# Mutating a nanobody against a YchJ family protein

The target is a YchJ family protein from Sulfurimonadaceae.

Target sequence: MSCYCGSDKTYETCCAPYVNGTLPAQHAETLMRARYCAYVLGRGEFLVATTVPARQVPEDADLITAHAKNTSWLKLDILRSVEADSEASVEFKAYYKEADGIMRVHHELSTFIKMEGHWYYDEGEFYHVSIGRNESCPCGSGKKYKKCCGSAV

Starting nanobody (both chains numbered sequentially): QVQLQESGGGLVQAGGSLRLSCAASGTTKNIFETGWYRQAPGKEREFVATIFFFRMKAYADSVKGRFTISRDNAKNTVYLQMNSLKPEDTAVYYCAVEQFDTENPRVEYHYWGQGTQVTVSS

A model of the two together, with the target as the first chain:
Amino acid sequence: MSCYCGSDKTYETCCAPYVNGTLPAQHAETLMRARYCAYVLGRGEFLVATTVPARQVPEDADLITAHAKNTSWLKLDILRSVEADSEASVEFKAYYKEADGIMRVHHELSTFIKMEGHWYYDEGEFYHVSIGRNESCPCGSGKKYKKCCGSAV
Amino acid sequence: QVQLQESGGGLVQAGGSLRLSCAASGTTKNIFETGWYRQAPGKEREFVATIFFFRMKAYADSVKGRFTISRDNAKNTVYLQMNSLKPEDTAVYYCAVEQFDTENPRVEYHYWGQGTQVTVSS
């Protein structure tokens, strides 16, 4: 079963070692992919623990887990990844459905900081975007969005 | 029940700064998003900025680079720092929150504050 992050590997060989704390991520994109998998799996504690330490809010773990349970995460597209020695950015689109069955997109530019040899999520800016009605559906069905994941259930 | 109290509005000259506060009280557990909106006379309410639990933030294009949203969890307060204010920023500013139900996170609640007036003179 392919990893939730969209790699060709299984979850167990791709992101699980990072989410489970067995391995530290060596690159910001690796961390970002693991954080996405943690969202899909409702592992809010991982998302708090991998945020810049001075900005961690332990109480957010339960909120993140609750938010993840509301959401069916479908697809991750990494658009751009730029990494320097101690700073990085990863731009991505994450596609999801809520209870109404309509697919929506979360488009974010995330920044990461390396501190004492470890990458941390710094912050994210997200954009209000929509999927065009006549656009090919991001689910990969080959249908237009309006005739596929853009229709209410 | 969440009650929201905005404060920090007022009259300021163009180029000046204000900091708005949105203090939440009551049953504030499970608030996962707080946003700022504004409504100028004769216009529809428009999005200004929002913050989610991860420091995930979004801004309207018209305020990017000038406004900064931030959260102080210890005080249950979200701030909007407004710099380089323009007459076009004149509006009533409202905060709003999204909150999960305690037992069923598929149930969400939405609350609005009463608003605070910001007036930017030229």

All structures and binding outcomes here are computed predictions, not measurements.

## 1. F100M and P105V

In the modelled complex, the F100M/P105V variant binds more favorably than the starting nanobody and becomes the running best. Both CDR3 replacements keep the old contacts with a target helix: M100 lies against A66 and H67, while V105 touches A66 and hydrogen bonds through its backbone to N70. In CDR2, M56 also reaches target H106. Such similar contacts leave the gain largely unexplained.

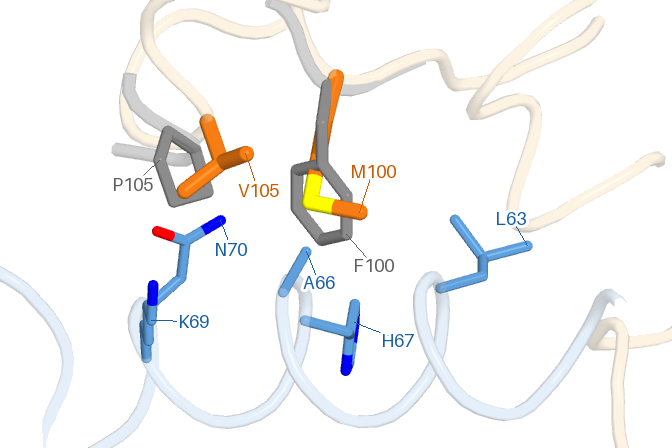
F100M and P105V beside target A66, H67 and N70, with old side chains gray, new ones orange and target residues blue. Dashes in these pictures mark polar contacts in a single prediction; the text follows the consensus of the predictions, so the two can differ.

## 2. F53Y, F54Y and Y59F

Predicted consequence of F53Y, F54Y and Y59F: weakened binding. In CDR2, Y53 keeps target L63, I64 and H67 and adds a hydrogen bond to H67, but Y54 loses its hold on target I64. Residue 59 only grazes target E125 either way. The hydroxyl at 54 may be unwelcome on a greasy surface.

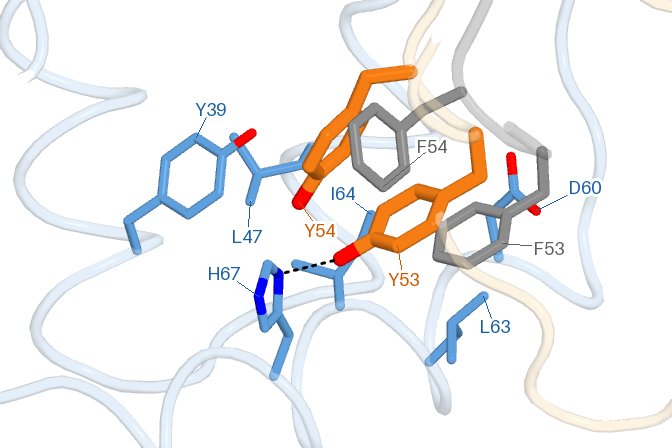
F53Y and F54Y near target L63, I64 and H67.

## 3. F32W, R55N and T102L

Here's the predicted takeaway for F32W, R55N and T102L: binding improves, and all three carry forward. CDR1's W32 keeps target L63 and H67, and CDR3's L102 reaches target D62 and L63, where threonine had no stable contact. N55 gives up a salt bridge to target E123 and a hydrogen bond to the D122 backbone, but removes a positive charge beside the target's own R55.

The pose shifts, drawing binder F53 off target L63 and H67 and settling F54 among target L47, V48, T51, I64 and Y121. Less repulsion and better hydrophobic burial could both contribute.

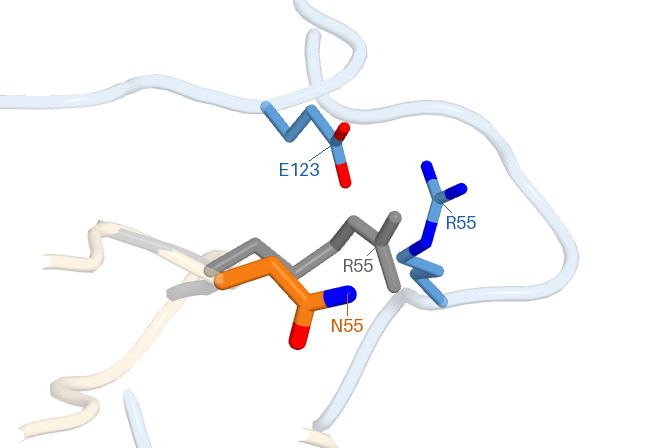
R55N beside target R55 and E123, with the old binder overlaid on the new pose.

## 4. F52P, F54Y and L102F

The F52P/F54Y/L102F variant is predicted to engage the target far less strongly than the running best does. The pose moves, and Y54 leaves the hydrophobic pocket for target R55 and V57. P52 still touches target F126, while F102 keeps L63 and trades D62 for A66. The vacated pocket is one suspect, though proline could also strain CDR2.

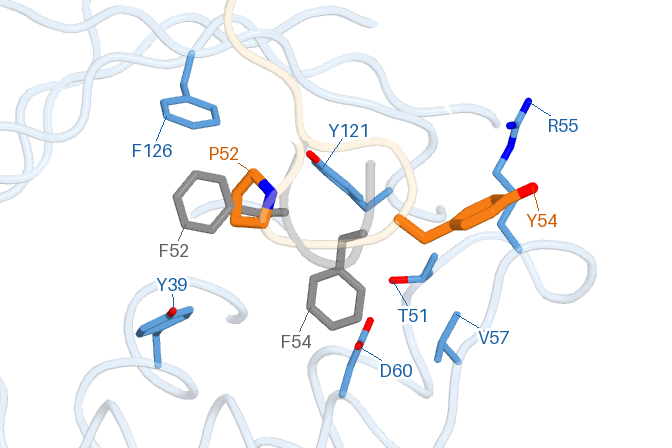
F54Y and F52P near target T51, R55, V57, Y121 and F126.

## 5. F54K and E98A

Once F54K and E98A are introduced, the modelled interaction weakens sharply. CDR3 residue 98 has no lasting target contact before or after. K54 abandons the pocket as the pose shifts and touches only target V57. The cost of burying a charge is the likeliest explanation, although E98A could affect the loop's shape.

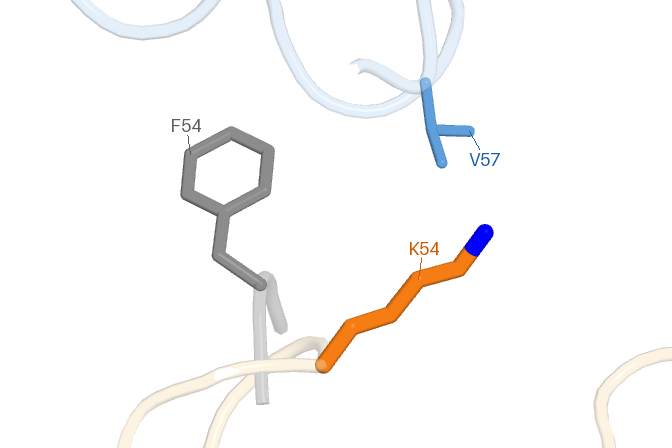
F54K beside target V57, with the old binder overlaid on the new pose.

## 6. F53N, Y59E and V105M

Once F53N, Y59E and V105M are made, the binder is expected to grip more loosely than the running best. N53 trades hydrophobic contact with target Y39 and I64 for a hydrogen bond to D60. E59 puts a negative charge near target E125, where tyrosine used to rest. M105 keeps its backbone bond to target N70 but loses the packing there. The pose also shifts, and binder F54 slips off target T51 and Y121.

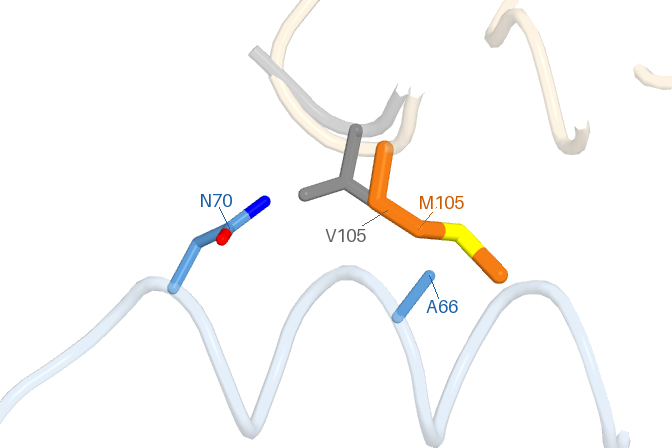
V105M beside target A66 and N70.

## 7. F54E, N55R and R106N

In the modelled complex, the F54E/N55R/R106N variant binds far less favorably than the running best. E54 forms a salt bridge with target R35 but keeps only I64 from the pocket. Binder R55 again faces target R55, and CDR3's N106 loses arginine's faint touch on target N70 and A99. The salt bridge apparently cannot pay for the combined changes.

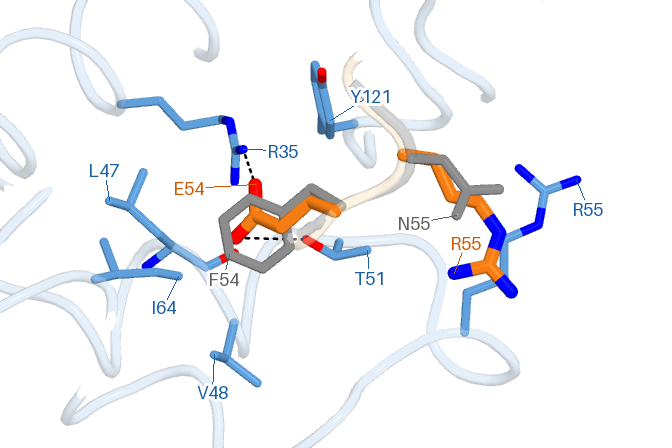
F54E and N55R near target R35, L47, R55, I64 and Y121.

## 8. F53Y, Y59E and V105Q

Predicted consequence of F53Y, Y59E and V105Q: weakened binding. In a shifted pose, Y53 keeps target I64 and hydrogen bonds to H67 but loses Y39. Q105 loses target N70, backbone bond included. E59 again sits near target E125, so repulsion is a plausible cost shared with variant 6.

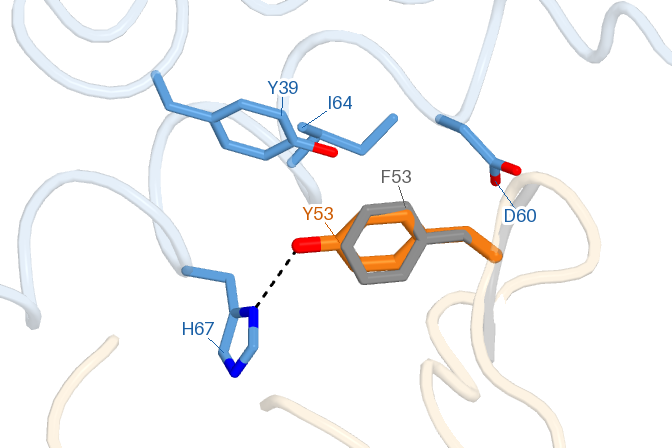
F53Y among target Y39, D60, I64 and H67.

## 9. F54L, L102D and V105L

Here's the predicted takeaway for F54L, L102D and V105L: binding deteriorates. The smaller L54 reaches only target I64. D102 loses target D62 and L63, as you might expect of an acid facing another acid and a leucine. L105 keeps the backbone bond to target N70 but packs only against A66. Binder R71 gains a salt bridge to target D60, while N55 loses its backbone bond to target G124. No single mutation can be blamed.

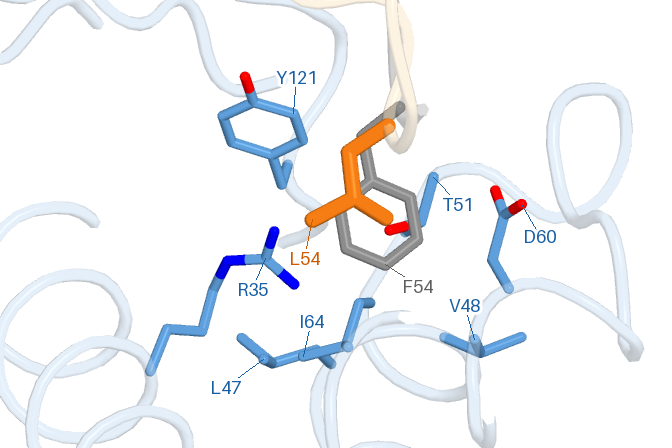
F54L among target L47, V48, T51, I64 and Y121.

## 10. F53I and V105P

The F53I/V105P variant is predicted to engage the target about as strongly as the running best, which stays in place. I53 keeps target I64 and exchanges Y39 for D60 and L63. P105 retains target A66 and the backbone bond to N70. Position 53 seems to manage without an aromatic ring when it stays hydrophobic.

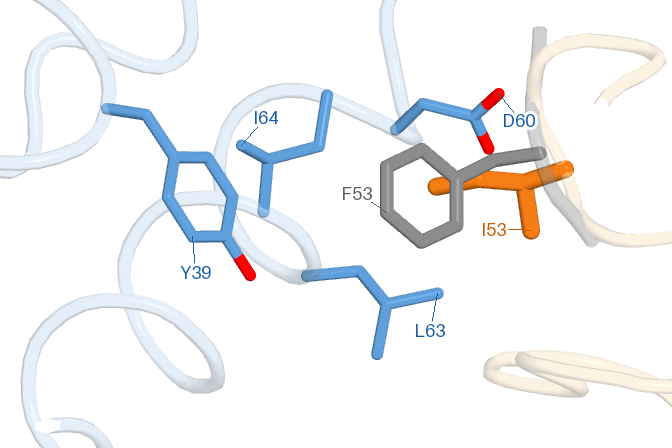
F53I among target Y39, D60, L63 and I64.

## 11. A58L and V105P

Once A58L and V105P are introduced, the modelled interaction weakens. In CDR2, L58 extends alanine's contact with target F126 to Y127 and H128. P105 this time loses target N70 altogether, which may outweigh the added packing, although the same proline was tolerated in variant 10.

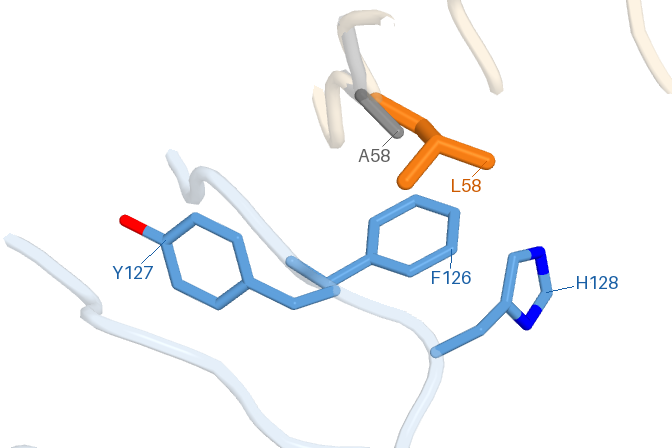
A58L beside target F126, Y127 and H128.

## 12. F54W, M56R and Y59H

Once F54W, M56R and Y59H are made, the binder is expected to grip more loosely than the running best. W54 keeps target L47 and I64 and gains Y39, but loses V48, T51 and Y121, perhaps because it is too bulky. R56 keeps target E108 and F126 and hydrogen bonds to H106, while H59 hydrogen bonds to target E125. The extra polar contacts bring no net benefit.

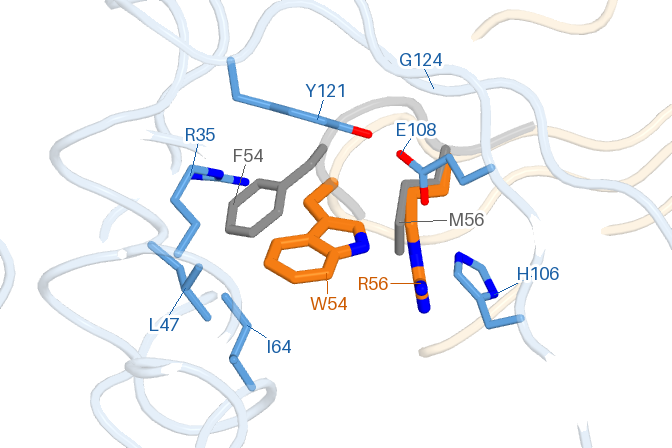
F54W and M56R near target L47, I64, H106, E108 and Y121.

## 13. M56Q and A58L

In the modelled complex, the M56Q/A58L variant binds less favorably than the running best. L58 again adds target H128, but Q56 loses E108 and keeps only F126. Binder F54 also comes away from target T51 and Y121, so the cost may spread along CDR2.

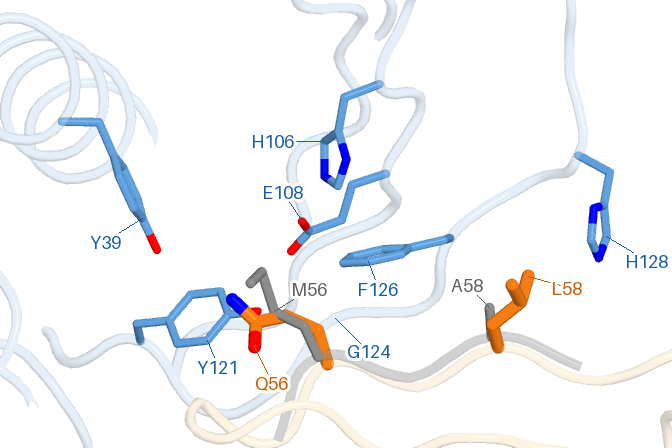
M56Q and A58L near target E108, Y121, F126 and H128.

## 14. A58L and E108R

Predicted consequence of A58L and E108R: strengthened binding, making this the running best. L58 covers target F126 and H128, where alanine reached only F126. In CDR3, R108 just brushes target H67, while the old glutamate had no stable contact. The charge reversal might suit the target's many acidic residues, but no salt bridge shows this. Since A58L also appears in two weaker variants, its partner mutations evidently matter.

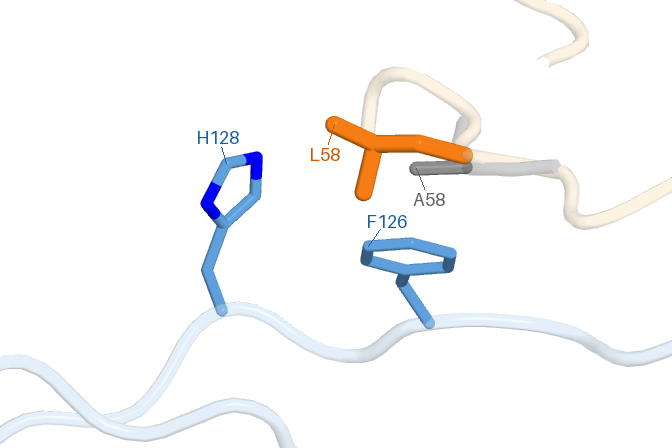
A58L beside target F126 and H128.

## 15. T28I and M56Q

Here's the predicted takeaway for T28I and M56Q: binding deteriorates. CDR1 residue 28 makes no lasting contact in either form. Q56 again loses target E108, and binder F54 again loses target T51 and Y121, this time gaining Y39. Binder N55 also drops its backbone bond to target G124. The echo of variant 13 suggests that Q56 sits poorly with this version of CDR2.

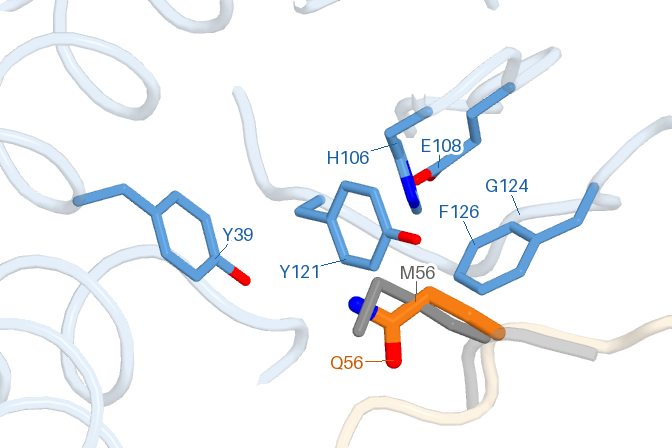
M56Q near target Y39, E108, Y121, G124 and F126.

## 16. N55K and M56Y

The N55K/M56Y variant is predicted to engage the target far less strongly than the running best does. No reliable bound arrangement emerges, so the new contacts are unknown. Lysine might be repelled by target R55, and tyrosine might crowd the space by target E108 and F126 where methionine lay.

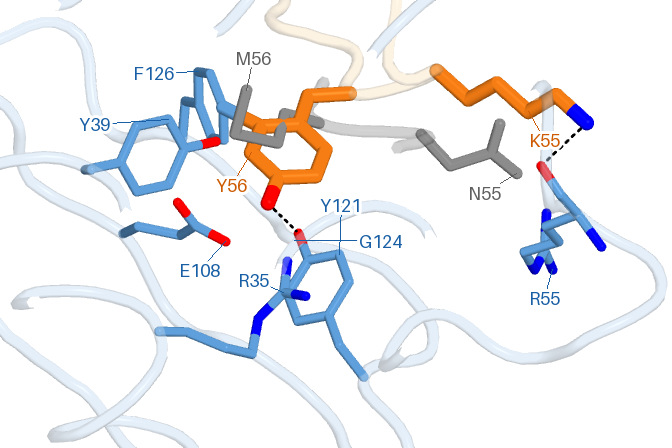
M56Y and N55K with target R55, E108, G124 and F126.

## 17. N30H and M56L

Once N30H and M56L are introduced, the modelled interaction stays about the same, and neither is kept. In CDR1, H30 skims target L63 as asparagine did, and also E59. L56 keeps target E108 and F126 and adds G124 and E125. Leucine looks like a fair substitute for methionine on these strands.

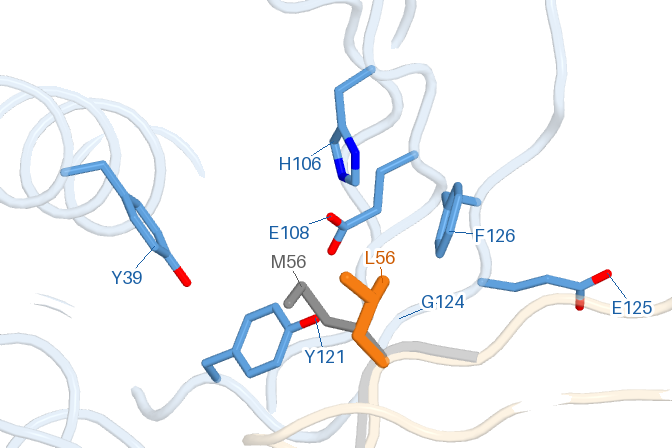
M56L beside target E108, G124, E125 and F126.

## 18. F53I, F54L and M56Q

Once F53I, F54L and M56Q are made, the binder is expected to grip more tightly than the running best, and all three are kept. I53 adds target D60 to I64, while L54 retains only I64 from the pocket. Q56 loses target E108 but keeps F126 and now hydrogen bonds to Y39. Binder N30, W32 and N73 gain target L63, I64 and V57, respectively.

F54L and M56Q each appeared in weaker variants, so context matters. Smaller side chains at 53 and 54 may let glutamine reach target Y39, though no variant isolates that effect.

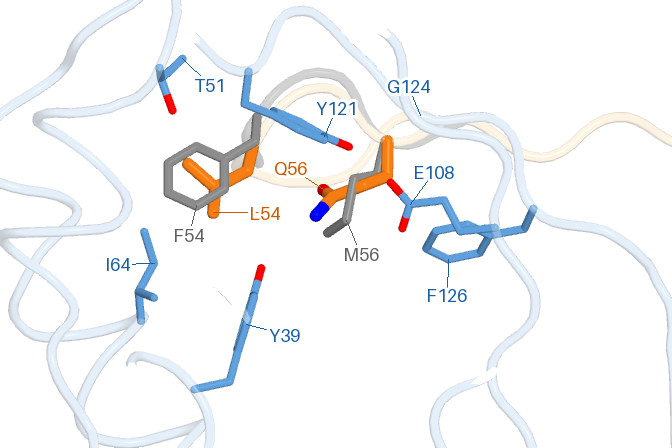
F54L and M56Q near target Y39, I64, E108 and F126.

## The final design

Variant 18 is the best overall, with a confidently modelled interface and far better predicted binding than the start. It carries F32W, F53I, F54L, R55N, M56Q, A58L, F100M, T102L, P105V and E108R.

Final sequence: QVQLQESGGGLVQAGGSLRLSCAASGTTKNIWETGWYRQAPGKEREFVATIFILNQKLYADSVKGRFTISRDNAKNTVYLQMNSLKPEDTAVYYCAVEQMDLENVRVRYHYWGQGTQVTVSS

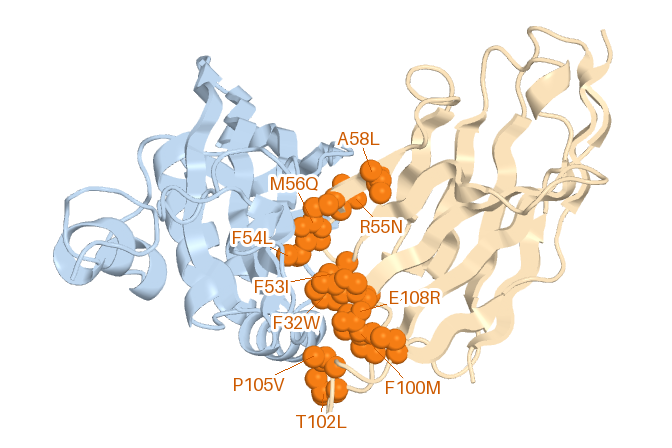
The whole final complex, with the target pale blue, the binder pale orange and side chains that differ from the start as orange spheres.

## What this target wants

The predictions favor hydrophobic cover on the target helix spanning D62 to N70, supplied by binder W32, I53, L54, M100, L102 and V105. Position 54 does best with phenylalanine or, alongside I53 and Q56, leucine. Every variant placing a charge, tyrosine or tryptophan there fares worse.

Along the target's E123 to H128 stretch, they favor packing from binder F52, L58 and Y59. Binder K57, never mutated, supplies a salt bridge to target E123 and backbone bonds to G124 and F126. Position 55 favors neutral asparagine. Position 56 suits methionine or leucine, or glutamine when it can reach target Y39.

The predictions argue against a positive charge at binder 55, facing target R55, and against acids at 59 and 102, facing target E125 and D62. A new hydrogen bond or salt bridge is no guarantee of improvement. Since every variant changes several residues, these preferences are best supported as combinations.